# A nanobody at a mixed greasy and basic site on MabA

The surface considered here sets two chemical problems side by side. One part is nonpolar and rich in proline, and rewards side chains that shed water. The other carries lysines and arginines, whose charge must be matched or at least not opposed. A binder has to satisfy both at once, through loops only a few residues apart.

The target is the bacterial 3-oxoacyl-[acyl-carrier-protein] reductase MabA, an enzyme of fatty acid synthesis. The binder is a nanobody, a single antibody domain that makes contact mainly through three loops, CDR1 to CDR3. Every structure and every effect on binding described below is computed, not measured, and whether any of these designs really binds is unknown. Residues are numbered sequentially along each chain.

Target sequence: MTRRTALVTGANGGIGSAVCDRLRAAGVAVRTMDVAGPADVIVDLSADEIPAEATGDVDICVSVAGVVGTFAPAHSMSAKKWSRDIDVNLTGSFRVIQACLPGMRERRFGRIVAISSMAGQLGSPGKVAYAASKAGLHGMIRTIAIENCSLGITANCVLPGMIATPPVLALPEADQERIRAAVPSGRFGRPDEVADLVAFLARDASGYITAQEIGIDGGLQLNSLYVGPTRTGRADG

Starting nanobody: QVQLQESGGGLVQAGGSLRLSCAVSGITIKYADLYWYRQAPGKQRELVAIINPQGDTDYADSAKGRFTISRDNTKNTVYLQMDNLKPEDTAVYYCNAQLVPFSYWGQGTQVTVSS

The predicted pose of the binder on its target:
């Protein structure tokens, strides 16, 4: 059996590094891509050409790279900040996936997983460009999936909720607790939990799962049942 | 406890310069979007400058070419260099840090530009 090759963008981030670790543990040859080193390919997806040698042999394309963008209410969001989120999160993801497709089509095998966000489905105050960029992935991935499914290629979005990544863990503990209280499961998700789902979708055996938007959010999208008296810390006082 | 402490304000003549500092404690600014706002008497608070974690900057039209925002993550401090100051720059200047989903504000420092 020929060893599969994966390309992981945003490989230095919390989710990206966990994905790399999980795929390596599954025997996959992992090529890393990030805007900064250490990485096998250093590329700014908003500006740089993607080297052809980085993508031609890719069997598993995991698009993790993204920016959360500058917080601003929609009425005051600058065009520059709007465009940055679109250029990195949506256009950049498309460019990488597009570059991987010819080889996948020729070999009649591909696994494409784009990391979206629950913000793309639910919105997020102050993050209009981020939410739009992540929601745009959903239509893009469905289209790629339909166009390529007869060739053994799947394409899916994973939609994380609140994941314990370095920026989240840098918040003061009281603020972290406010976030956990809003999640029905009462905790952050772990990067390795997201990575396990990505690895599952990337398996040869996952060929019937395509065009999906799969939430991994601890129930965040259904918070009305979660905000009962005991969940908000009301039992303390 | 998160605290943002602005300093460097004061009285300056038109055409002069000031450098504002905002020392942050209780969080690291490494992952934060950082902002300077200002509020003149009787006016709404307005955005002046932004710098994101990657160092990308943006400015209000009134500040472009005259003001420069910068960050020093090792000192946990954000700066606003203000050159060629005009009387209409007179305001209380506030620093703000956004570390998703929370917003943290300083108390402000007065800048007064005399003609």
């Amino acid at each position: 059996m020929t060893r599969r090759t994966a390309l992981v963008t945003g490989a230095n981030g919390g989710i990206g590094s966990a994905v790399c670790d999980r795929l390596r543990a599954a025997g996959v040859a992992v090529r890393t891509m990030d805007v900064a080193g250490p990485a096998d390919v250093i590329v700014d997806l908003s500006a740089d050409e993607i080297p052809a040698e980085a993508t031609g042999d890719v069997d598993i394309c995991v698009s993790v790279a993204g920016v959360v963008g500058t917080f601003a209410p929609a009425h005051s969001m600058s065009a520059k900040k709007w465009s940055r989120d679109i250029d990195v999160n949506l256009t950049g993801s498309f460019r990488v996936i597009q570059a991987c497709l010819p080889g996948m089509r020729e070999r009649r095998f591909g696994r494409i997983v784009a990391i979206s966000s629950m913000a793309g489905q639910l919105g997020s105050p102050g993050k209009v460009a981020y939410a739009a960029s992540k929601a745009g992935l959903h239509g893009m991935i469905r289209t790629i999936a339909i166009e390529n499914c007869s060739l053994g290629i799947t394409a899916n979005c994973v939609l994380p909720g609140m994941i314990a990544t370095p920026p989240v863990l840098a918040l003061p503990e009281a603020d972290q607790e406010r976030i956990r209280a809003a999640v029905p499961s009462g905790r952050f998700g772990r990067p390795d939990e997201v990575a396990d789902l990505v690895a599952f979708l990337a398996r040869d055996a996952s060929g019937y799962i395509t065009a999906q938007e799969i939430g991994i959010d601890g129930g965040l999208q259904l918070n009305s049942l979660y905000v009962g008296p005991t969940r908000t810390g009301r039992a303390d006082g | 406890q998160v605290q943002l402490q602005e300093s460097g304000g004061g009285l300056v003549q038109a055409g002069g310069s000031l450098r504002l500092s905002c020392a942050v404690s209780g969080i690291t600014i490494k992952y934060a979007d950082l902002y300077w706002y200002r509020q003149a008497p009787g006016k709404q608070r307005e955005l002046v400058a932004i710098i994101n974690p990657q160092g990308d900057t943006d400015y209000a039209d009134s500040a472009k070419g005259r003001f420069t925002i910068s960050r020093d993550n090792t000192k946990n401090t954000v700066y606003l260099q203000m050159d060629n100051l005009k009387p209409e720059d007179t305001a209380v200047y506030y620093c703000n840090a956004q570390l998703v989903p929370f917003s943290y504000w300083g108390q402000g420092t007065q800048v007064t530009v005399s003609s």

On the target, P166, P167, A170, L171, P172 and I179 supply most of the nonpolar surface, while K80, K81 and R84 form the basic part. The loop G69–F71 lies at the site too, and D175 and R178 add charge near the greasy part. In the starting model, the binder's CDR1 places I27 on P172 and Y31 on P166, P167 and A170. In CDR2, I50 meets T70 and K81, and D58 hydrogen-bonds to S78. In CDR3, F102 covers L171, D175, R178 and I179, and Y104 hydrogen-bonds to D175. This design is the first parent sequence; each variant is compared with the parent of its moment.

## D58S/F102K

The first variant pairs D58S in CDR2 with F102K in CDR3, and it is predicted to bind more weakly than the parent sequence, which stays unchanged. In the parent, D58 hydrogen-bonds to the target's S78, and F102 spreads over L171, D175, R178 and I179. The variant has no reliably modelled placement, so its new contacts cannot be read. A likely reason is that lysine gives up a large nonpolar contact and brings a positive charge near R178, but the two edits are not separated.

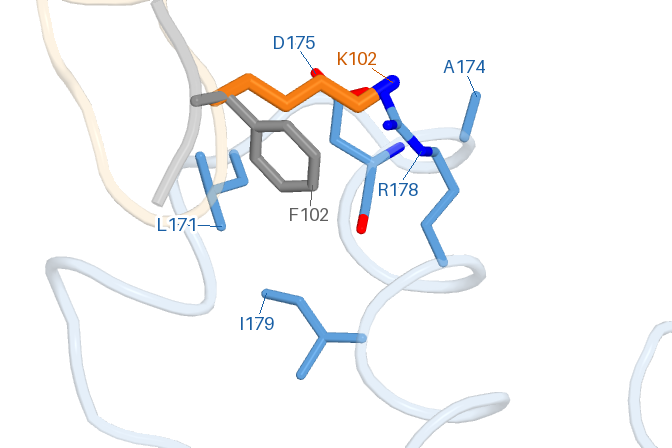
F102K, with the variant laid onto the earlier design's pose: the old side chain is gray, the new one orange, and target residues L171, A174, D175, R178 and I179 are blue. Only one of the repeated predictions is pictured each time, with dashes for its possible hydrogen bonds; the text counts only contacts that most of the models share.

## Y31R

This variant makes one edit in CDR1, Y31R, which is expected to reduce affinity; the parent sequence again stands. Y31 rests its ring on the target's P166, P167 and A170, all nonpolar. The model does not settle on a dependable position for R31. Arginine probably suits this surface poorly because it puts a full charge where nothing nearby balances it.

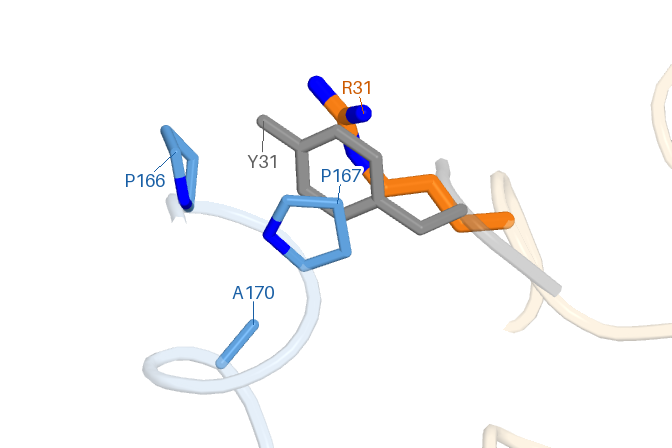
Y31R beside target residues P166, P167 and A170.

## D56Y/Y104N

D56Y in CDR2 is combined here with Y104N in CDR3, and the pair is predicted to destabilize the complex, so neither edit is kept. D56 lies only at the edge of K81 and R84 in the parent, whereas Y104 hydrogen-bonds to the target's D175. Again the variant's pose is too uncertain to compare contacts. Asparagine is shorter than tyrosine and may fail to keep the bond to D175, yet the result cannot be assigned to either position.

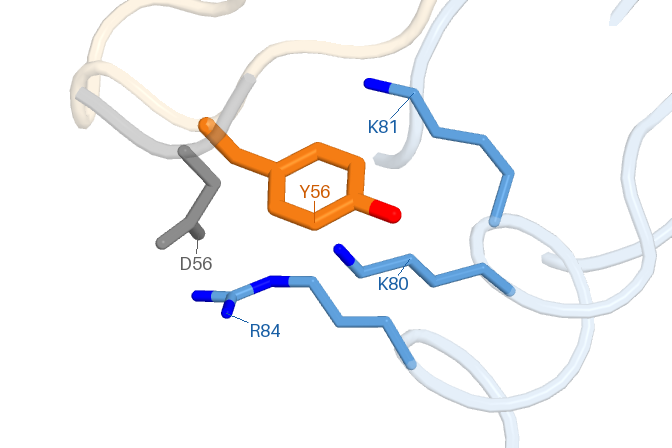
D56Y beside target residues K80, K81 and R84.

## I27L/N52E

The next variant joins I27L in CDR1 to N52E in CDR2. It is predicted to bind more tightly, and both edits pass into the parent sequence. L27 keeps the contact with P172 that I27 had. The larger change is at position 52: N52 merely grazes T70 and K81, while E52 hydrogen-bonds to T70 and forms salt bridges with K81 and R84. An acid facing two basic residues is a plausible source of the gain, although this variant alone does not separate the edits.

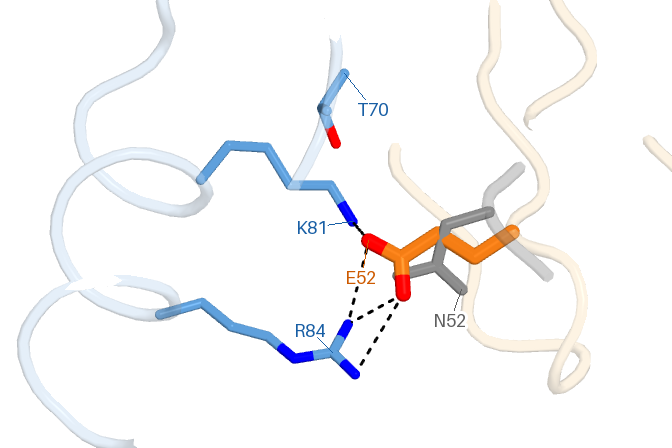
N52E beside target residues T70, K81 and R84.

## Y31D/D33E

Two CDR1 edits, Y31D and D33E, come together here, and they are expected to hurt badly; the parent sequence is retained. Y31 still covers P166, P167 and A170, while D33 has only marginal contact with G69, T70 and F71. No trustworthy pose emerges for the variant. D31 would swap an aromatic ring for a small charged group against nonpolar residues, a probable cost, as with arginine at the same position. The share due to D33E is unknown.

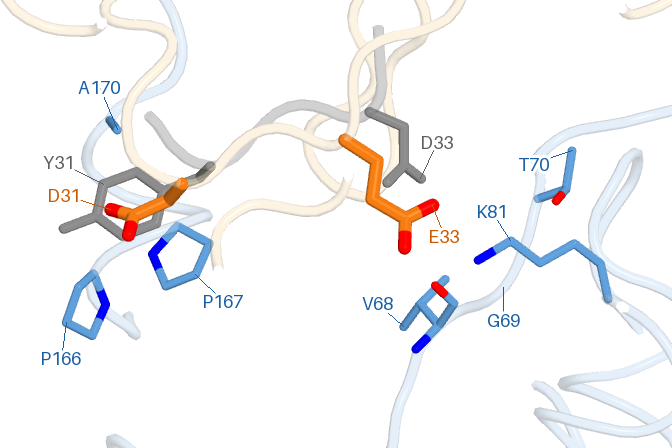
Y31D and D33E beside target residues V68, G69, T70, K81, P166, P167 and A170.

## D56F

Position 56 in CDR2 is now edited alone, as D56F, and the change is predicted to stabilize the complex. F56 joins the parent sequence. This happens even though D56 had by then formed a salt bridge with R84; F56 lies against R84 instead. An aromatic ring can pack favorably on an arginine side chain, which may offset the lost charge pair. The pose also shifts, bringing the binder's K64 near K80, a like-charge pairing that is probably unhelpful. Since D56Y was tried only alongside Y104N, its poorer result does not show that tyrosine is unsuitable here.

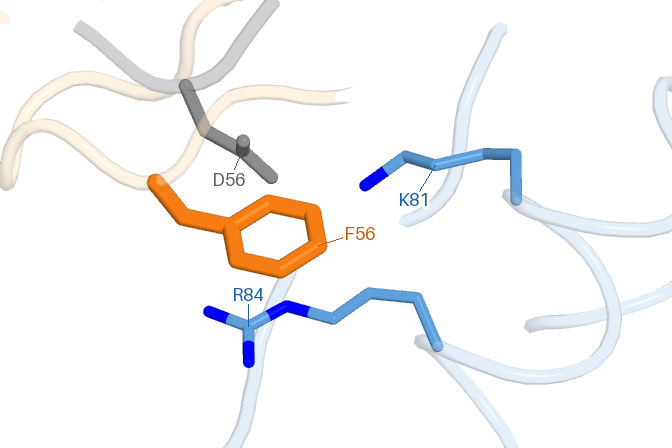
D56F beside target residues K81 and R84.

## D33N/Q98E/P101I

Three edits arrive at once, D33N in CDR1 with Q98E and P101I in CDR3, and together they are predicted to boost binding by a large margin. All three are carried forward. D33 gives up a salt bridge with K81, and N33 only skims V68 and G69. E98 takes over the pairing with K81 while keeping its packing on F71 and its hydrogen bond to that residue's backbone. I101 stays on I179, as P101 did. The acid has in effect moved from one loop to another, but the contacts do not reveal which edit matters most.

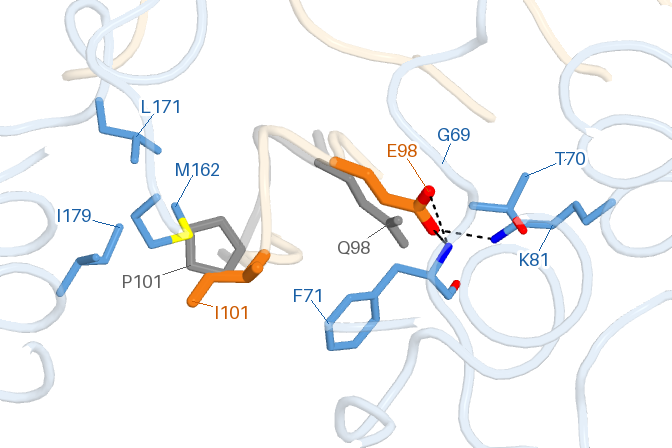
Q98E and P101I beside target residues G69, T70, F71, K81, M162, L171 and I179.

## L27I/Q54L

This variant returns position 27 to isoleucine and adds Q54L in CDR2; it is predicted to leave affinity about where it was, and the parent sequence is kept. I27 holds the same contact with P172. Q54 packs on the target's V35, and L54 has less of that contact. Position 54 seems to sit too far toward the rim to matter much.

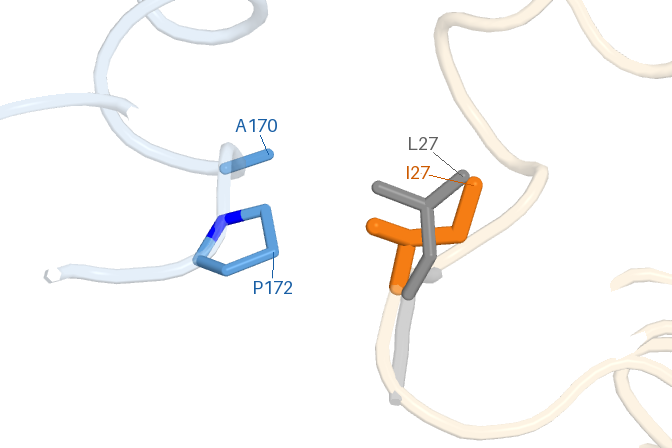
L27I beside target residues A170 and P172.

## L27I

Alone, L27I is likewise expected neither to help nor to hurt, and L27 remains in the parent sequence. Either side chain packs on P172, and the two are equally nonpolar and equal in size. This suggests, though in a later background, that the earlier gain of I27L/N52E came mostly from E52.

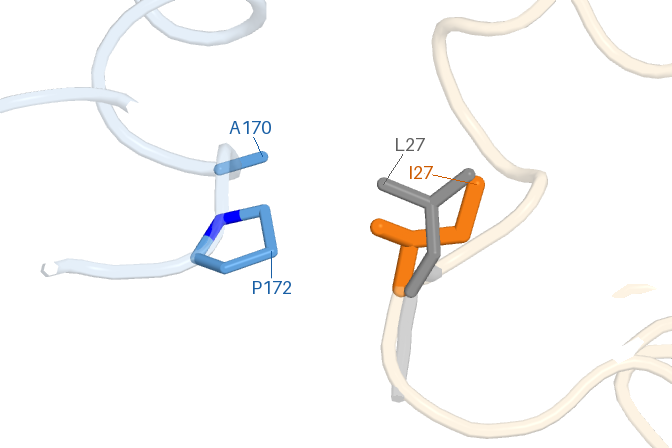
L27I beside target residues A170 and P172.

## T57A

In CDR2, T57A is predicted to make no real difference, and T57 is kept. Neither side chain has a lasting contact with the target, which fits the result. Small changes appear nearby: N33 gains a hydrogen bond to the backbone of V68, and D58 loses its packing on K80.

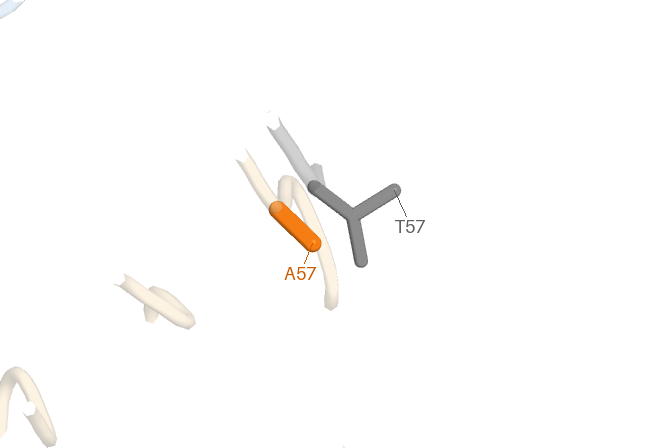
T57A, where no target residue is close enough to be drawn.

## Y59E/E98F/L99F

Y59E in CDR2 is joined by E98F and L99F in CDR3, and the trio is predicted to diminish binding severely. None is adopted. The backbone hydrogen bond from position 59 to K80 disappears. F98 still packs on F71 and reaches K127, but has no charge to pair with K81; F99 keeps L171 and exchanges P167 for A170. Much nonpolar contact therefore survives, and the contacts do not fully explain so large a loss.

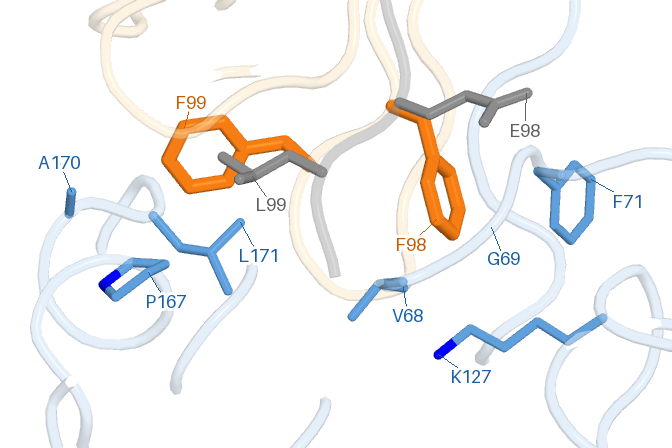
E98F and L99F beside target residues V68, G69, F71, K127, P167, A170 and L171.

## E98L

With E98L as the only edit, predicted affinity is essentially unchanged, and E98 stays. L98 keeps the packing on F71 but loses the hydrogen bond to its backbone and the salt bridge with K81. Y35 meanwhile gains contact with T70 and a hydrogen bond to the backbone of G69, which may compensate. Losing the acid at 98 is thus unlikely to account by itself for the failure of the preceding trio.

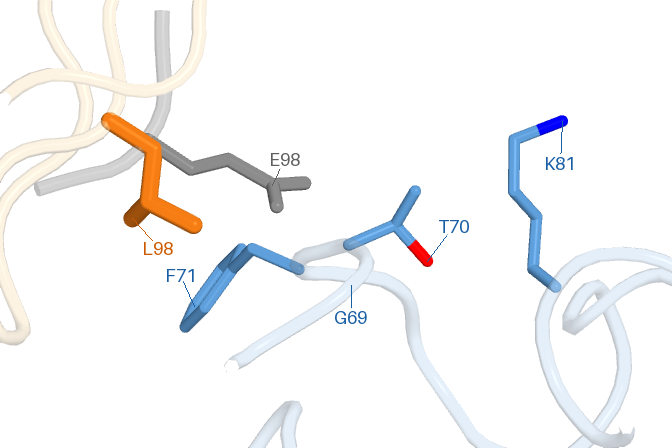
E98L beside target residues G69, T70, F71 and K81.

## E98D

The shorter acid, E98D, is also predicted to be neutral, so the parent sequence does not change. D98 retains the packing on F71 and the hydrogen bond to its backbone, but not the salt bridge with K81. That charge pair seems to add little on its own.

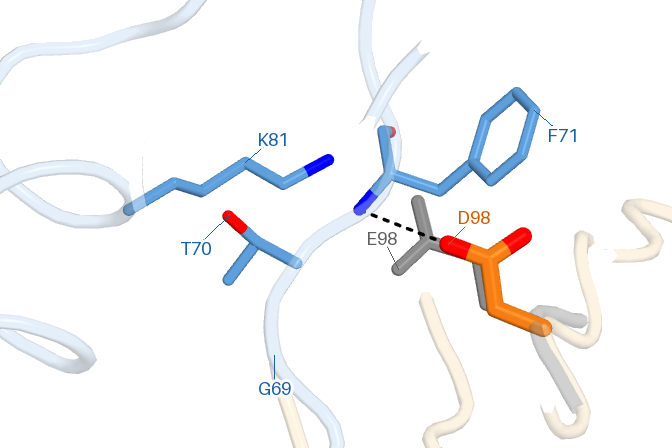
E98D beside target residues G69, T70, F71 and K81.

## Q54F

Q54F in CDR2 is expected to have no clear effect, and Q54 remains. F54 makes only slight contact with V35, where Q54 packs. Even a large aromatic side chain finds little to hold at this position.

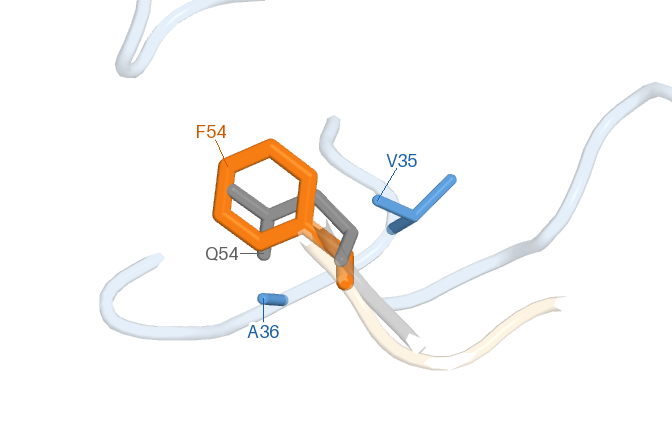
Q54F beside target residues V35 and A36.

## Y31F/S103Q

Y31F in CDR1 and S103Q in CDR3 are tested together, and the pair is expected to enhance affinity; both enter the parent sequence. F31 keeps the ring on P166, P167 and A170 without tyrosine's hydroxyl, a reasonable match for a nonpolar surface. Q103 packs on F71, as S103 did. The pose shifts, and Y35 trades its contact with K81 for T70 and a hydrogen bond to the backbone of F71. The two contributions cannot be told apart.

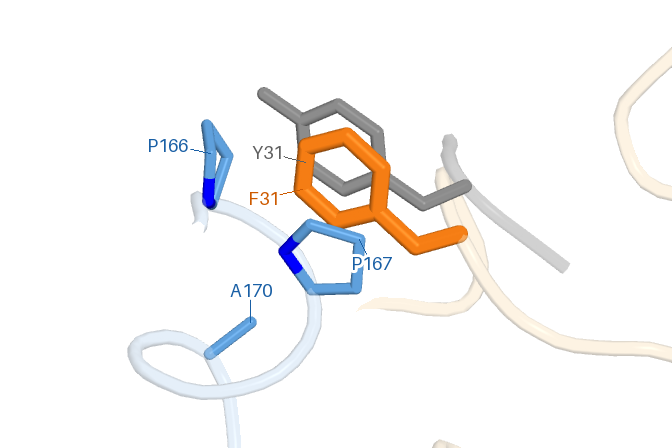
Y31F beside target residues P166, P167 and A170.

## The final design

The last parent sequence is the best design overall, predicted to bind far more tightly than the starting nanobody. It combines I27L, Y31F, D33N, N52E, D56F, Q98E, P101I and S103Q.

Final nanobody: QVQLQESGGGLVQAGGSLRLSCAVSGLTIKFANLYWYRQAPGKQRELVAIIEPQGFTDYADSAKGRFTISRDNTKNTVYLQMDNLKPEDTAVYYCNAELVIFQYWGQGTQVTVSS

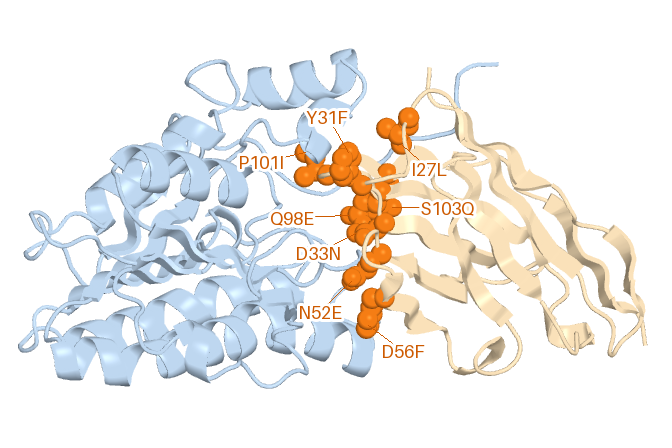
The whole final complex, with the target in pale blue, the binder in pale orange, and the side chains that differ from the start as orange spheres.

## What this target wants from a binder

The predictions favor a nonpolar, aromatic side chain at position 31, against P166, P167 and A170. Arginine there is unfavorable alone, and aspartate is so in company with D33E. Position 27 needs only a nonpolar residue for P172; leucine and isoleucine serve equally. In CDR3, L99, V100, I101 and F102 continue the greasy contact over P167, L171 and I179. Replacing F102 with lysine looks unwise, though that test included D58S.

Facing the basic part, the predictions favor glutamate at 52, which pairs with R84 in the final model, and phenylalanine at 56, which packs on K80 and R84. More acid is not always better: D56 gives way to phenylalanine at a predicted gain, and E52 now also lies near the target's D85. At 98, glutamate, aspartate and leucine are predicted to be about equal, so packing on F71 may be enough, even though E98 finally pairs with K127.

Y35 and N33 hold the G69–F71 loop through hydrogen bonds to its backbone, D58 bonds to S78, and Y104 to D175. Keeping these polar contacts seems prudent, but no variant tests any of them alone. Positions 54 and 57 tolerate the changes tried and offer little to gain. The clearest thing to avoid is charge set against the proline-rich surface.